Engineer: The target is small ubiquitin-related modifier 2 from Arabidopsis thaliana: MSATPEEDKKPDQGAHINLKVKGQDGNEVFFRIKRSTQLKKLMNAYCDRQSVDFNSIAFLFDGRRLRAEQTPDELEMEDGDEIDAMLHQTGGGAKNGLKLFCF

The starting minibinder is: SEEEYRRLKAEFMRVAREAMKYAKEEETRMELMQLLYMLGRAGRDDIEVFRDVIEAFRRMPEGDIDGFIEKLQEAIAKMRRRQRERRRRNQ

The predicted pose of the binder on its target:
């Protein structure tokens, strides 16, 4: 009898979804997470990959701000859904922010 | 209807520029810019979102930028719902 079963086996089918995070620069980062996982994990991973401060990015889903404690289940996210990552606030304030439109 | 897409997107861009003039506070301006950015990325399959925004701006009560922002959020949600429906059909 084995000493311990592997505890890392999670159903990876219906419990996981793939989400795309699009930055304002057009950069795309893909995440695969459980529907029960707080989005804080995705947000932290995104900010780490982009080398930006967590508080400097607003994450939006369907035009609404995401909160870190929300989950894909709570928001009824589906596989392939998109999250938008936008520069929100900086301590230094960049006057020439983003080139969203050629105003 | 490539011609219609180009025409509507051009009008959307004009509306976006005009709407930004109503955002006096930095927080409002940032939120408005973020929503307009997401809407501006709409492709040919989501052309109706441009009409929705253009109409919302035309009907905006005098200076009611907060109400306009709500309409933008509704337009984004509608567009995303349609995108999800299309995605389901292709599965």
């Amino acid at each position: 009898m084995s000493a311990t079963p592997e505890e890392d086996k999670k159903p990876d089918q219906g419990a996981h979804i793939n989400l795309k995070v699009k930055g304002q620069d057009g950069n795309e980062v893909f995440f695969r997470i459980k529907r029960s996982t707080q989005l804080k994990k995705l947000m932290n991973a995104y900010c780490d990959r982009q080398s930006v401060d967590f508080n400097s990015i607003a994450f939006l889903f369907d035009g609404r701000r995401l909160r870190a404690e929300q989950t894909p289940d709570e928001l009824e996210m589906e596989d392939g859904d998109e999250i938008d990552a936008m520069l929100h606030q900086t301590g230094g304030g960049a006057k020439n922010g983003l080139k969203l439109f050629c105003f | 209807s490539e011609e219609e897409y180009r025409r509507l997107k051009a009008e959307f861009m004009r509306v976006a520029r005009e709407a930004m003039k109503y955002a006096k506070e930095e927080e409002t301006r940032m939120e408005l810019m973020q929503l307009l950015y997401m809407l501006g990325r709409a492709g040919r399959d989501d052309i109706e979102v441009f009409r929705d925004v253009i109409e919302a701006f035309r009907r905006m009560p005098e200076g009611d930028i907060d109400g306009f922002i709500e309409k933008l959020q509704e337009a984004i949600a509608k567009m995303r719902r349609r995108q999800r429906e299309r995605r389901r059909r292709n599965q």

How does it sit?

Analyst: Mainly on its second and fourth helices. On helix 2, Tyr37 and Met38 cover a largely nonpolar patch around target Leu60 and Met86. On helix 4, Gln73 and Ile76 meet the target loop from Asp62 to Arg64, while Arg80, Arg84, Arg87 and Arg88 form salt bridges with acidic target residues. Every structure and outcome here is a computed prediction, with no lab measurement behind it.

Engineer: What is your best estimate for Gln34 to Leu with Gln73 to Arg: do they strengthen, weaken or preserve binding?

Analyst: They weaken it, by this estimate. Leu34 keeps target Met86 and reaches Phe101, but loses glutamine's hydrogen bond to the target's Leu87 backbone. Arg73 gives up hydrogen bonds to target Gly63 and Arg64 and sets a positive charge beside that arginine. Either swap could be responsible. The start remains the incumbent, the best design so far.

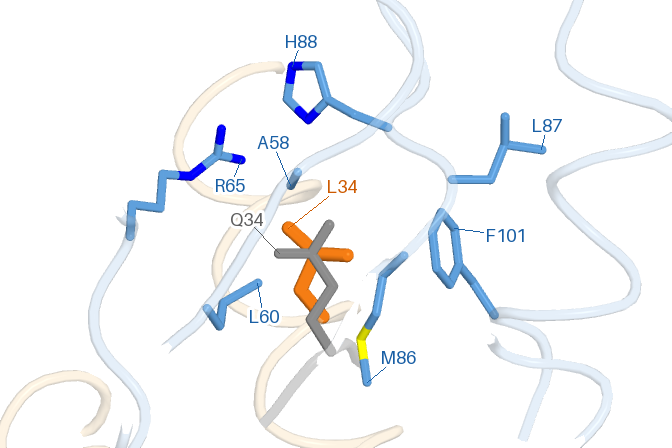
Gln34 to Leu near target Met86, Leu87 and Phe101, with the old side chain gray, the new one orange and target residues blue. Throughout, dashed lines are the polar contacts of just the one model drawn; the discussion ignores those that don't recur across predictions.

Engineer: So if I introduce Tyr37 to Thr, Arg41 to Tyr and Arg84 to Lys, does binding go down?

Analyst: Yes, predicted binding drops sharply. In the incumbent, Tyr37 touches target Gln24, Met86 and Leu100, Arg41 pairs with target Asp84, and Arg84 with target Asp62 and Asp81. Losing a ring and disturbing salt bridges may be too much together, but the variant cannot be placed reliably, so its contacts are unknown.

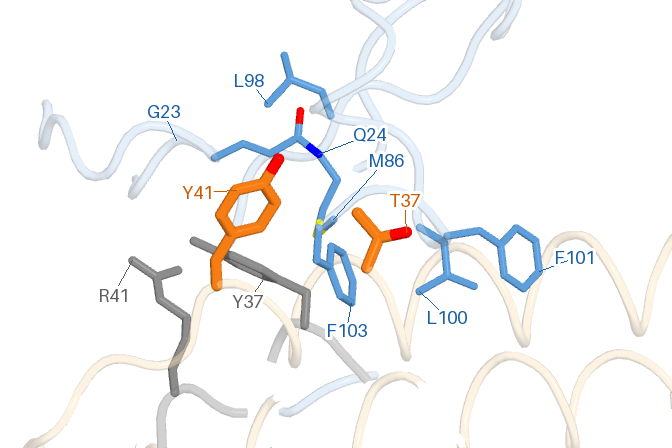
Tyr37 to Thr and Arg41 to Tyr, with target Gln24, Met86 and Leu100.

Engineer: Does the Leu35 to Gln variant represent an improvement?

Analyst: No, a predicted regression. Leu35, on helix 2, rests against target Gly63. Glutamine hydrogen-bonds to that backbone instead, but the binder shifts, parting Met38 from target Met86 and breaking Arg87's salt bridge with target Glu78. The new bond apparently does not repay the altered seating.

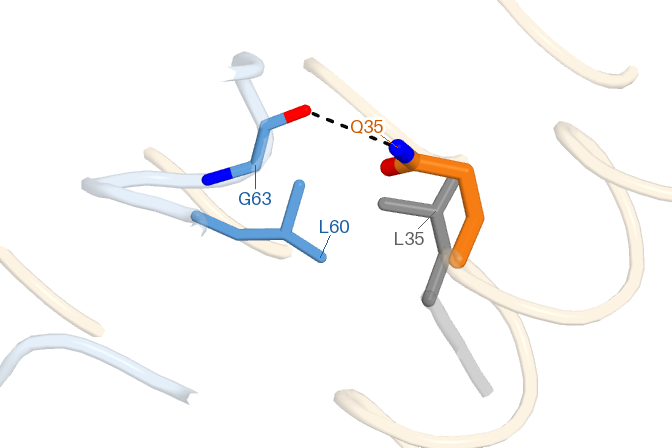
Leu35 to Gln beside target Leu60 and Gly63.

Engineer: Suppose the incumbent acquires Tyr37 to Val. Which direction would binding move?

Analyst: Upward, the prediction says, making this the new incumbent. Valine gives up tyrosine's hydrogen bond to the target's Gln24 backbone, keeps target Met86 and trades Leu100 for Phe101. Binder Arg41 gains a hydrogen bond to the target's Gly23 backbone. A wholly nonpolar side chain may suit this patch better.

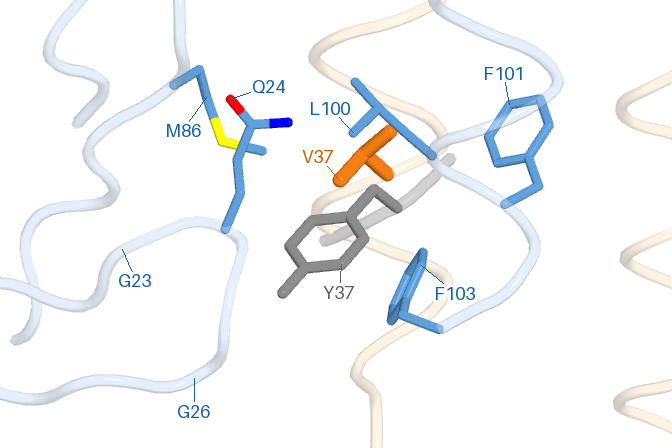
Tyr37 to Val among target Gln24, Met86, Leu100 and Phe101.

Engineer: Do Gly40 to Leu, Ile76 to Leu and Met79 to Trp do anything to binding at all?

Analyst: Yes, they are predicted to weaken it greatly, and no dependable arrangement emerges. Ile76 lies against target Asp62 and Gly63 in the incumbent, whereas binder Gly40 and Met79 have no steady target contact. Extra bulk on helices 2 and 4 might disrupt packing, but that is conjecture.

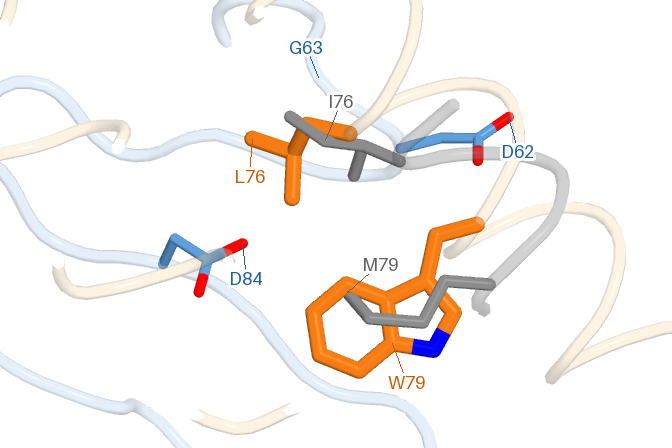
Ile76 to Leu and Met79 to Trp, with target Asp62, Gly63 and Asp84.

Engineer: If the binder carried Glu26 to Pro and Val37 to Phe, would binding get stronger?

Analyst: Yes, it is expected to, and both swaps carry forward. Phe37 keeps target Met86 and Phe101 and reaches Gln24, offering a ring without tyrosine's hydroxyl. Binder position 26, early in helix 2, has no steady target contact before or after. Fuller coverage by the ring is plausible, though this step cannot separate it from an effect of proline on the helix.

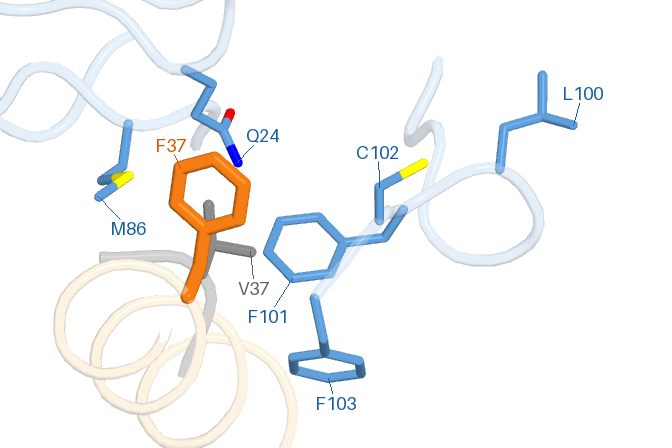
Val37 to Phe among target Gln24, Met86 and Phe101.

Engineer: Would you estimate that Met13 to Ile with Gln73 to Glu strengthens, weakens or preserves binding?

Analyst: Weakens it greatly, by this estimate. Ile13, on helix 1, gains contact with target Phe101. Glu73, however, loses the hydrogen bonds to target Gly63 and Arg64 and only grazes that loop. Glutamate might seem a natural partner for arginine, but it cannot donate a hydrogen bond as glutamine does, and target Asp62 may repel it. Neither swap is tested alone.

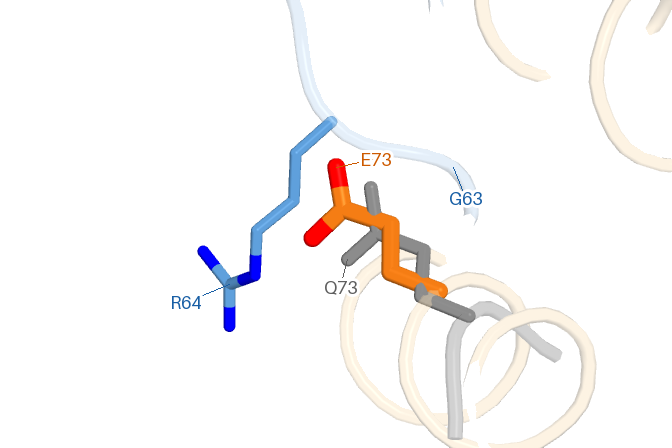
Gln73 to Glu beside target Gly63 and Arg64.

Engineer: If I introduce Ala16 to Ile and Met33 to Tyr, does binding go down?

Analyst: Yes, it drops in the prediction. Ile16 reaches target Phe101 from helix 1, and Tyr33 adds target Gly97 and Leu98 to methionine's contact with Phe101. Meanwhile binder Leu35 loses its contact with target Gly63, and Gln73 its hydrogen bond there. Bulk against the target's tail may tilt the binder away from that loop.

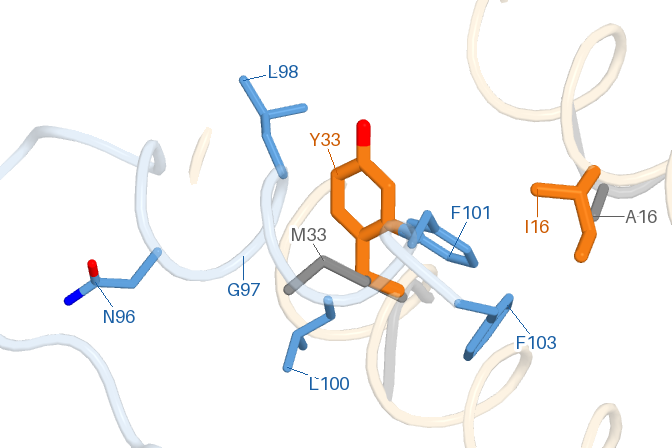
Met33 to Tyr and Ala16 to Ile near target Gly97, Leu98 and Phe101.

Engineer: Is Met30 to Leu with Gln73 to Trp an improvement?

Analyst: No, a large predicted regression, with no trustworthy placement. The incumbent's Met30 touches target His88 and Gln89, and its Gln73 bonds to target Gly63 and Arg64. Bulky tryptophan probably cannot reproduce those bonds, though leucine may share the blame.

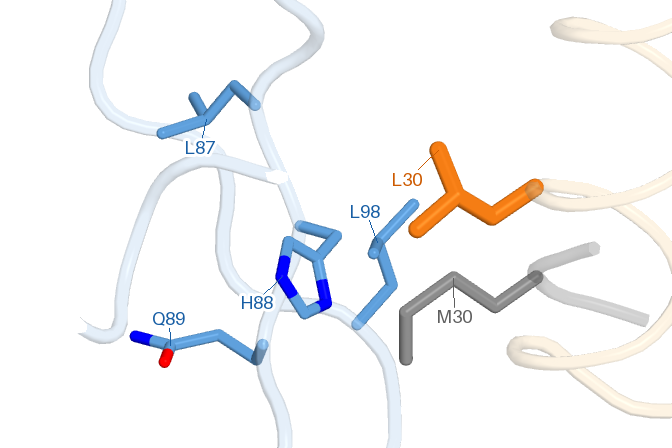
Met30 to Leu, with target His88 and Gln89.

Engineer: If the incumbent acquires Met33 to Gln, Gln34 to Arg and Met38 to Ile, which way does binding move?

Analyst: Upward, as modelled, and all three helix 2 swaps join the incumbent. Position 33 moves from target Phe101 to Leu100. Arg34 keeps target Met86 and adds Ala58, although it loses the bond to target Leu87 and sits near the target's like-charged Arg65. Ile38 meets target Leu60, Asp84 and Met86 as methionine does, perhaps more rigidly. The contacts single out no cause.

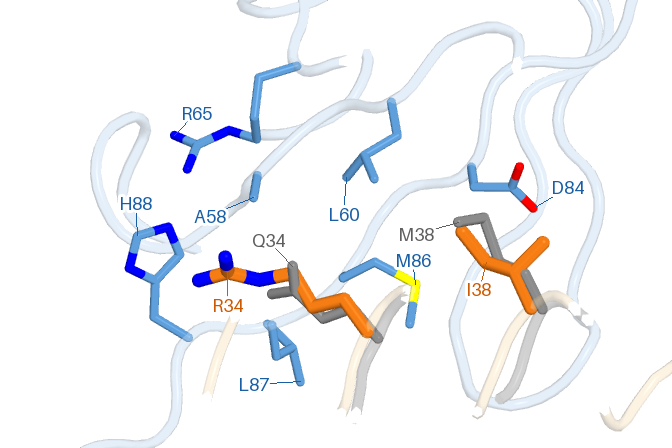
Gln34 to Arg and Met38 to Ile among target Ala58, Leu60, Arg65 and Met86.

Engineer: Does reverting Arg34 to Gln do anything at all?

Analyst: Not really, it is predicted to be neutral, so Arg34 stays. Glutamine keeps target Met86, trades Ala58 for Phe101 and removes the charge near target Arg65. This suggests the previous gain owes more to binder position 33, 38 or both.

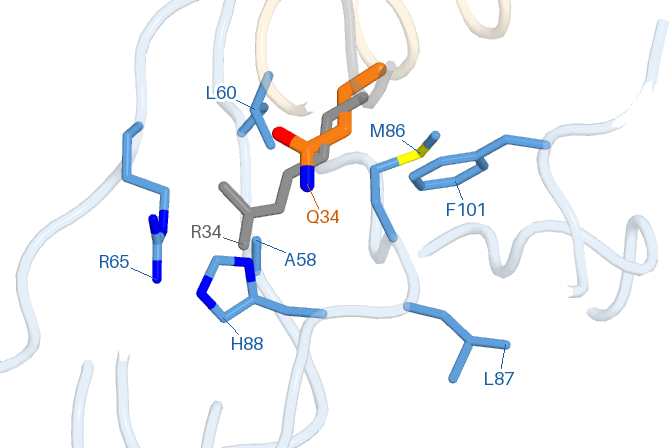
Arg34 to Gln near target Ala58, Arg65, Met86 and Phe101.

Engineer: If the binder carried Met30 to Gln and Gln33 to Met, would binding get stronger?

Analyst: No, computed binding stays about the same, and the incumbent stands. Either residue at 30 only brushes the target around Gln89, and either at 33 touches target Leu100. That points indirectly to Ile38 as the useful earlier swap, unless these two changes cancel.

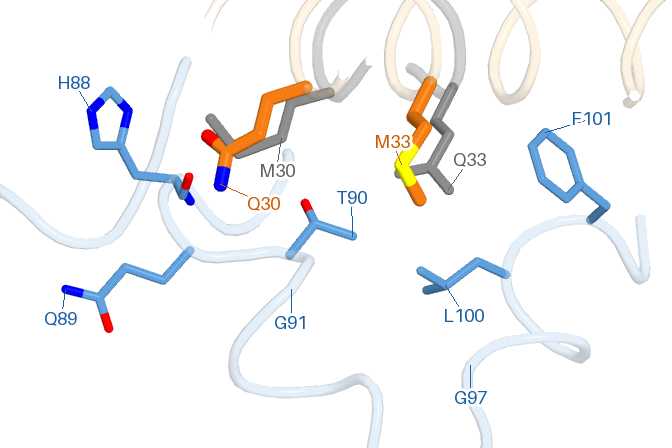
Met30 to Gln and Gln33 to Met near target His88, Gln89 and Leu100.

Engineer: What is your estimate for Arg34 to Phe, Glu62 to Gly and Ile76 to Leu?

Analyst: Weaker binding, by this estimate. Phe34 keeps target Met86 and trades Ala58 for Phe103. Leu76 retains isoleucine's partners, and the binder's loop position 62 has no steady target contact either way. Elsewhere, Leu35 leaves target Gly63 and Ile38 leaves target Leu60. Looser central packing may matter, but no single swap can be blamed.

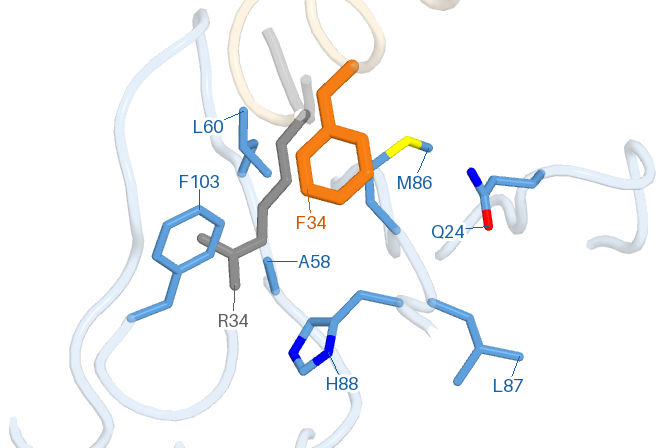
Arg34 to Phe near target Ala58, Met86 and Phe103.

Engineer: So if I introduce Phe12 to His, Arg34 to Pro and Gln73 to Arg, does binding go down?

Analyst: No, predicted binding holds steady, and the incumbent stays. Position 12 has no steady target contact either way, and Pro34 retains target Met86. Arg73 again loses glutamine's hydrogen bonds and sits by target Arg64. That looks costly, as does proline within a helix. New contacts from binder Met30 and Glu31 to target Arg65 may compensate, but the contacts do not fully explain the tolerance.

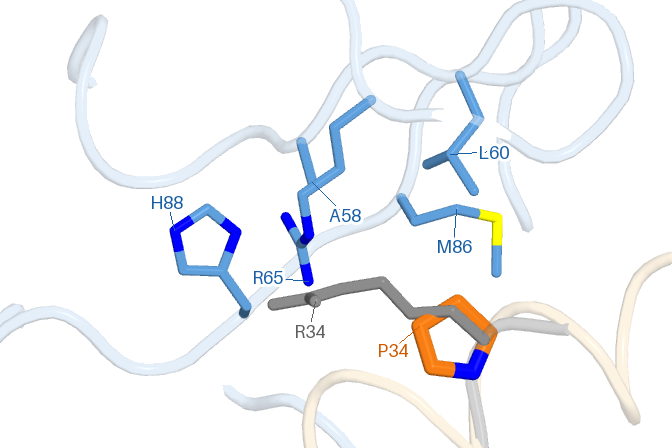
Arg34 to Pro near target Ala58, Arg65 and Met86.

Engineer: Does a variant with Met30 to Tyr, Ile38 to Asn and Arg88 to Tyr represent an improvement?

Analyst: No, a severe predicted regression, with the binder's position left uncertain. Met30 only skims target Gln89, but Ile38 covers target Leu60 and Met86, and Arg88 pairs with target Glu78. A polar residue on that nonpolar patch and a lost salt bridge are both plausible costs.

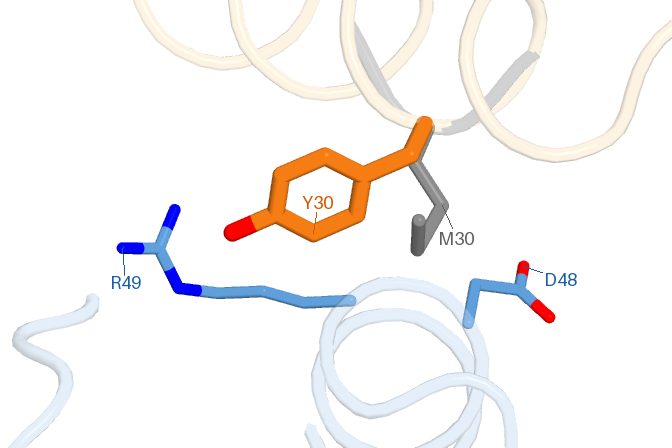
Met30 to Tyr, with the old binder laid onto the new pose and target Asp48 and Arg49 drawn.

Engineer: Which design ranks best overall?

Analyst: The one with Glu26 to Pro, Met33 to Gln, Gln34 to Arg, Tyr37 to Phe and Met38 to Ile. It is predicted to bind far better than the start, with a confidently modelled interface: SEEEYRRLKAEFMRVAREAMKYAKEPETRMELQRLLFILGRAGRDDIEVFRDVIEAFRRMPEGDIDGFIEKLQEAIAKMRRRQRERRRRNQ

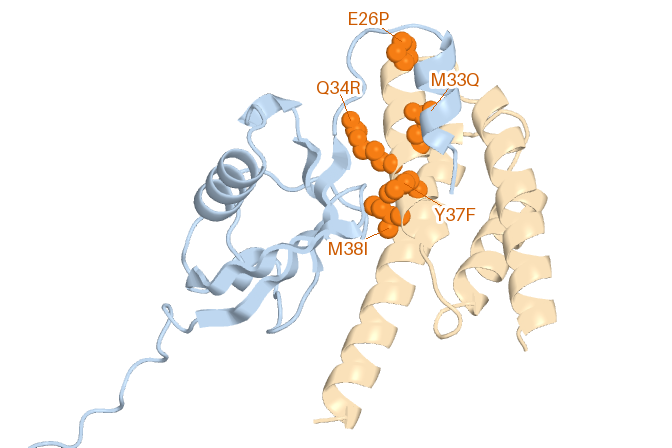
The final complex, with the target pale blue, the binder pale orange and side chains differing from the start as orange spheres.

Engineer: What does this target want from a binder?

Analyst: The predictions favor a nonpolar center on helix 2: Phe37 against target Gln24 and Met86, Ile38 over target Leu60 and Met86, and Leu35 beside target Gly63. On helix 4 they favor Ile76 and a neutral, hydrogen-bonding Gln73 at the target's Asp62 to Arg64 loop. Binder arginines 80, 84, 87 and 88 complement target Asp62, Glu78, Asp81, Glu82 and Asp84. The helix 4 preferences rest on contacts and combined swaps.

Binder positions 30, 33 and 34 look more permissive, although Leu and Phe at 34 appear only in losing variants. The predictions argue against glutamine at 35 and, less directly, asparagine at 38, glutamate or tryptophan at 73, and bulk that gains contact with the target's tail at the expense of its Gly63 loop.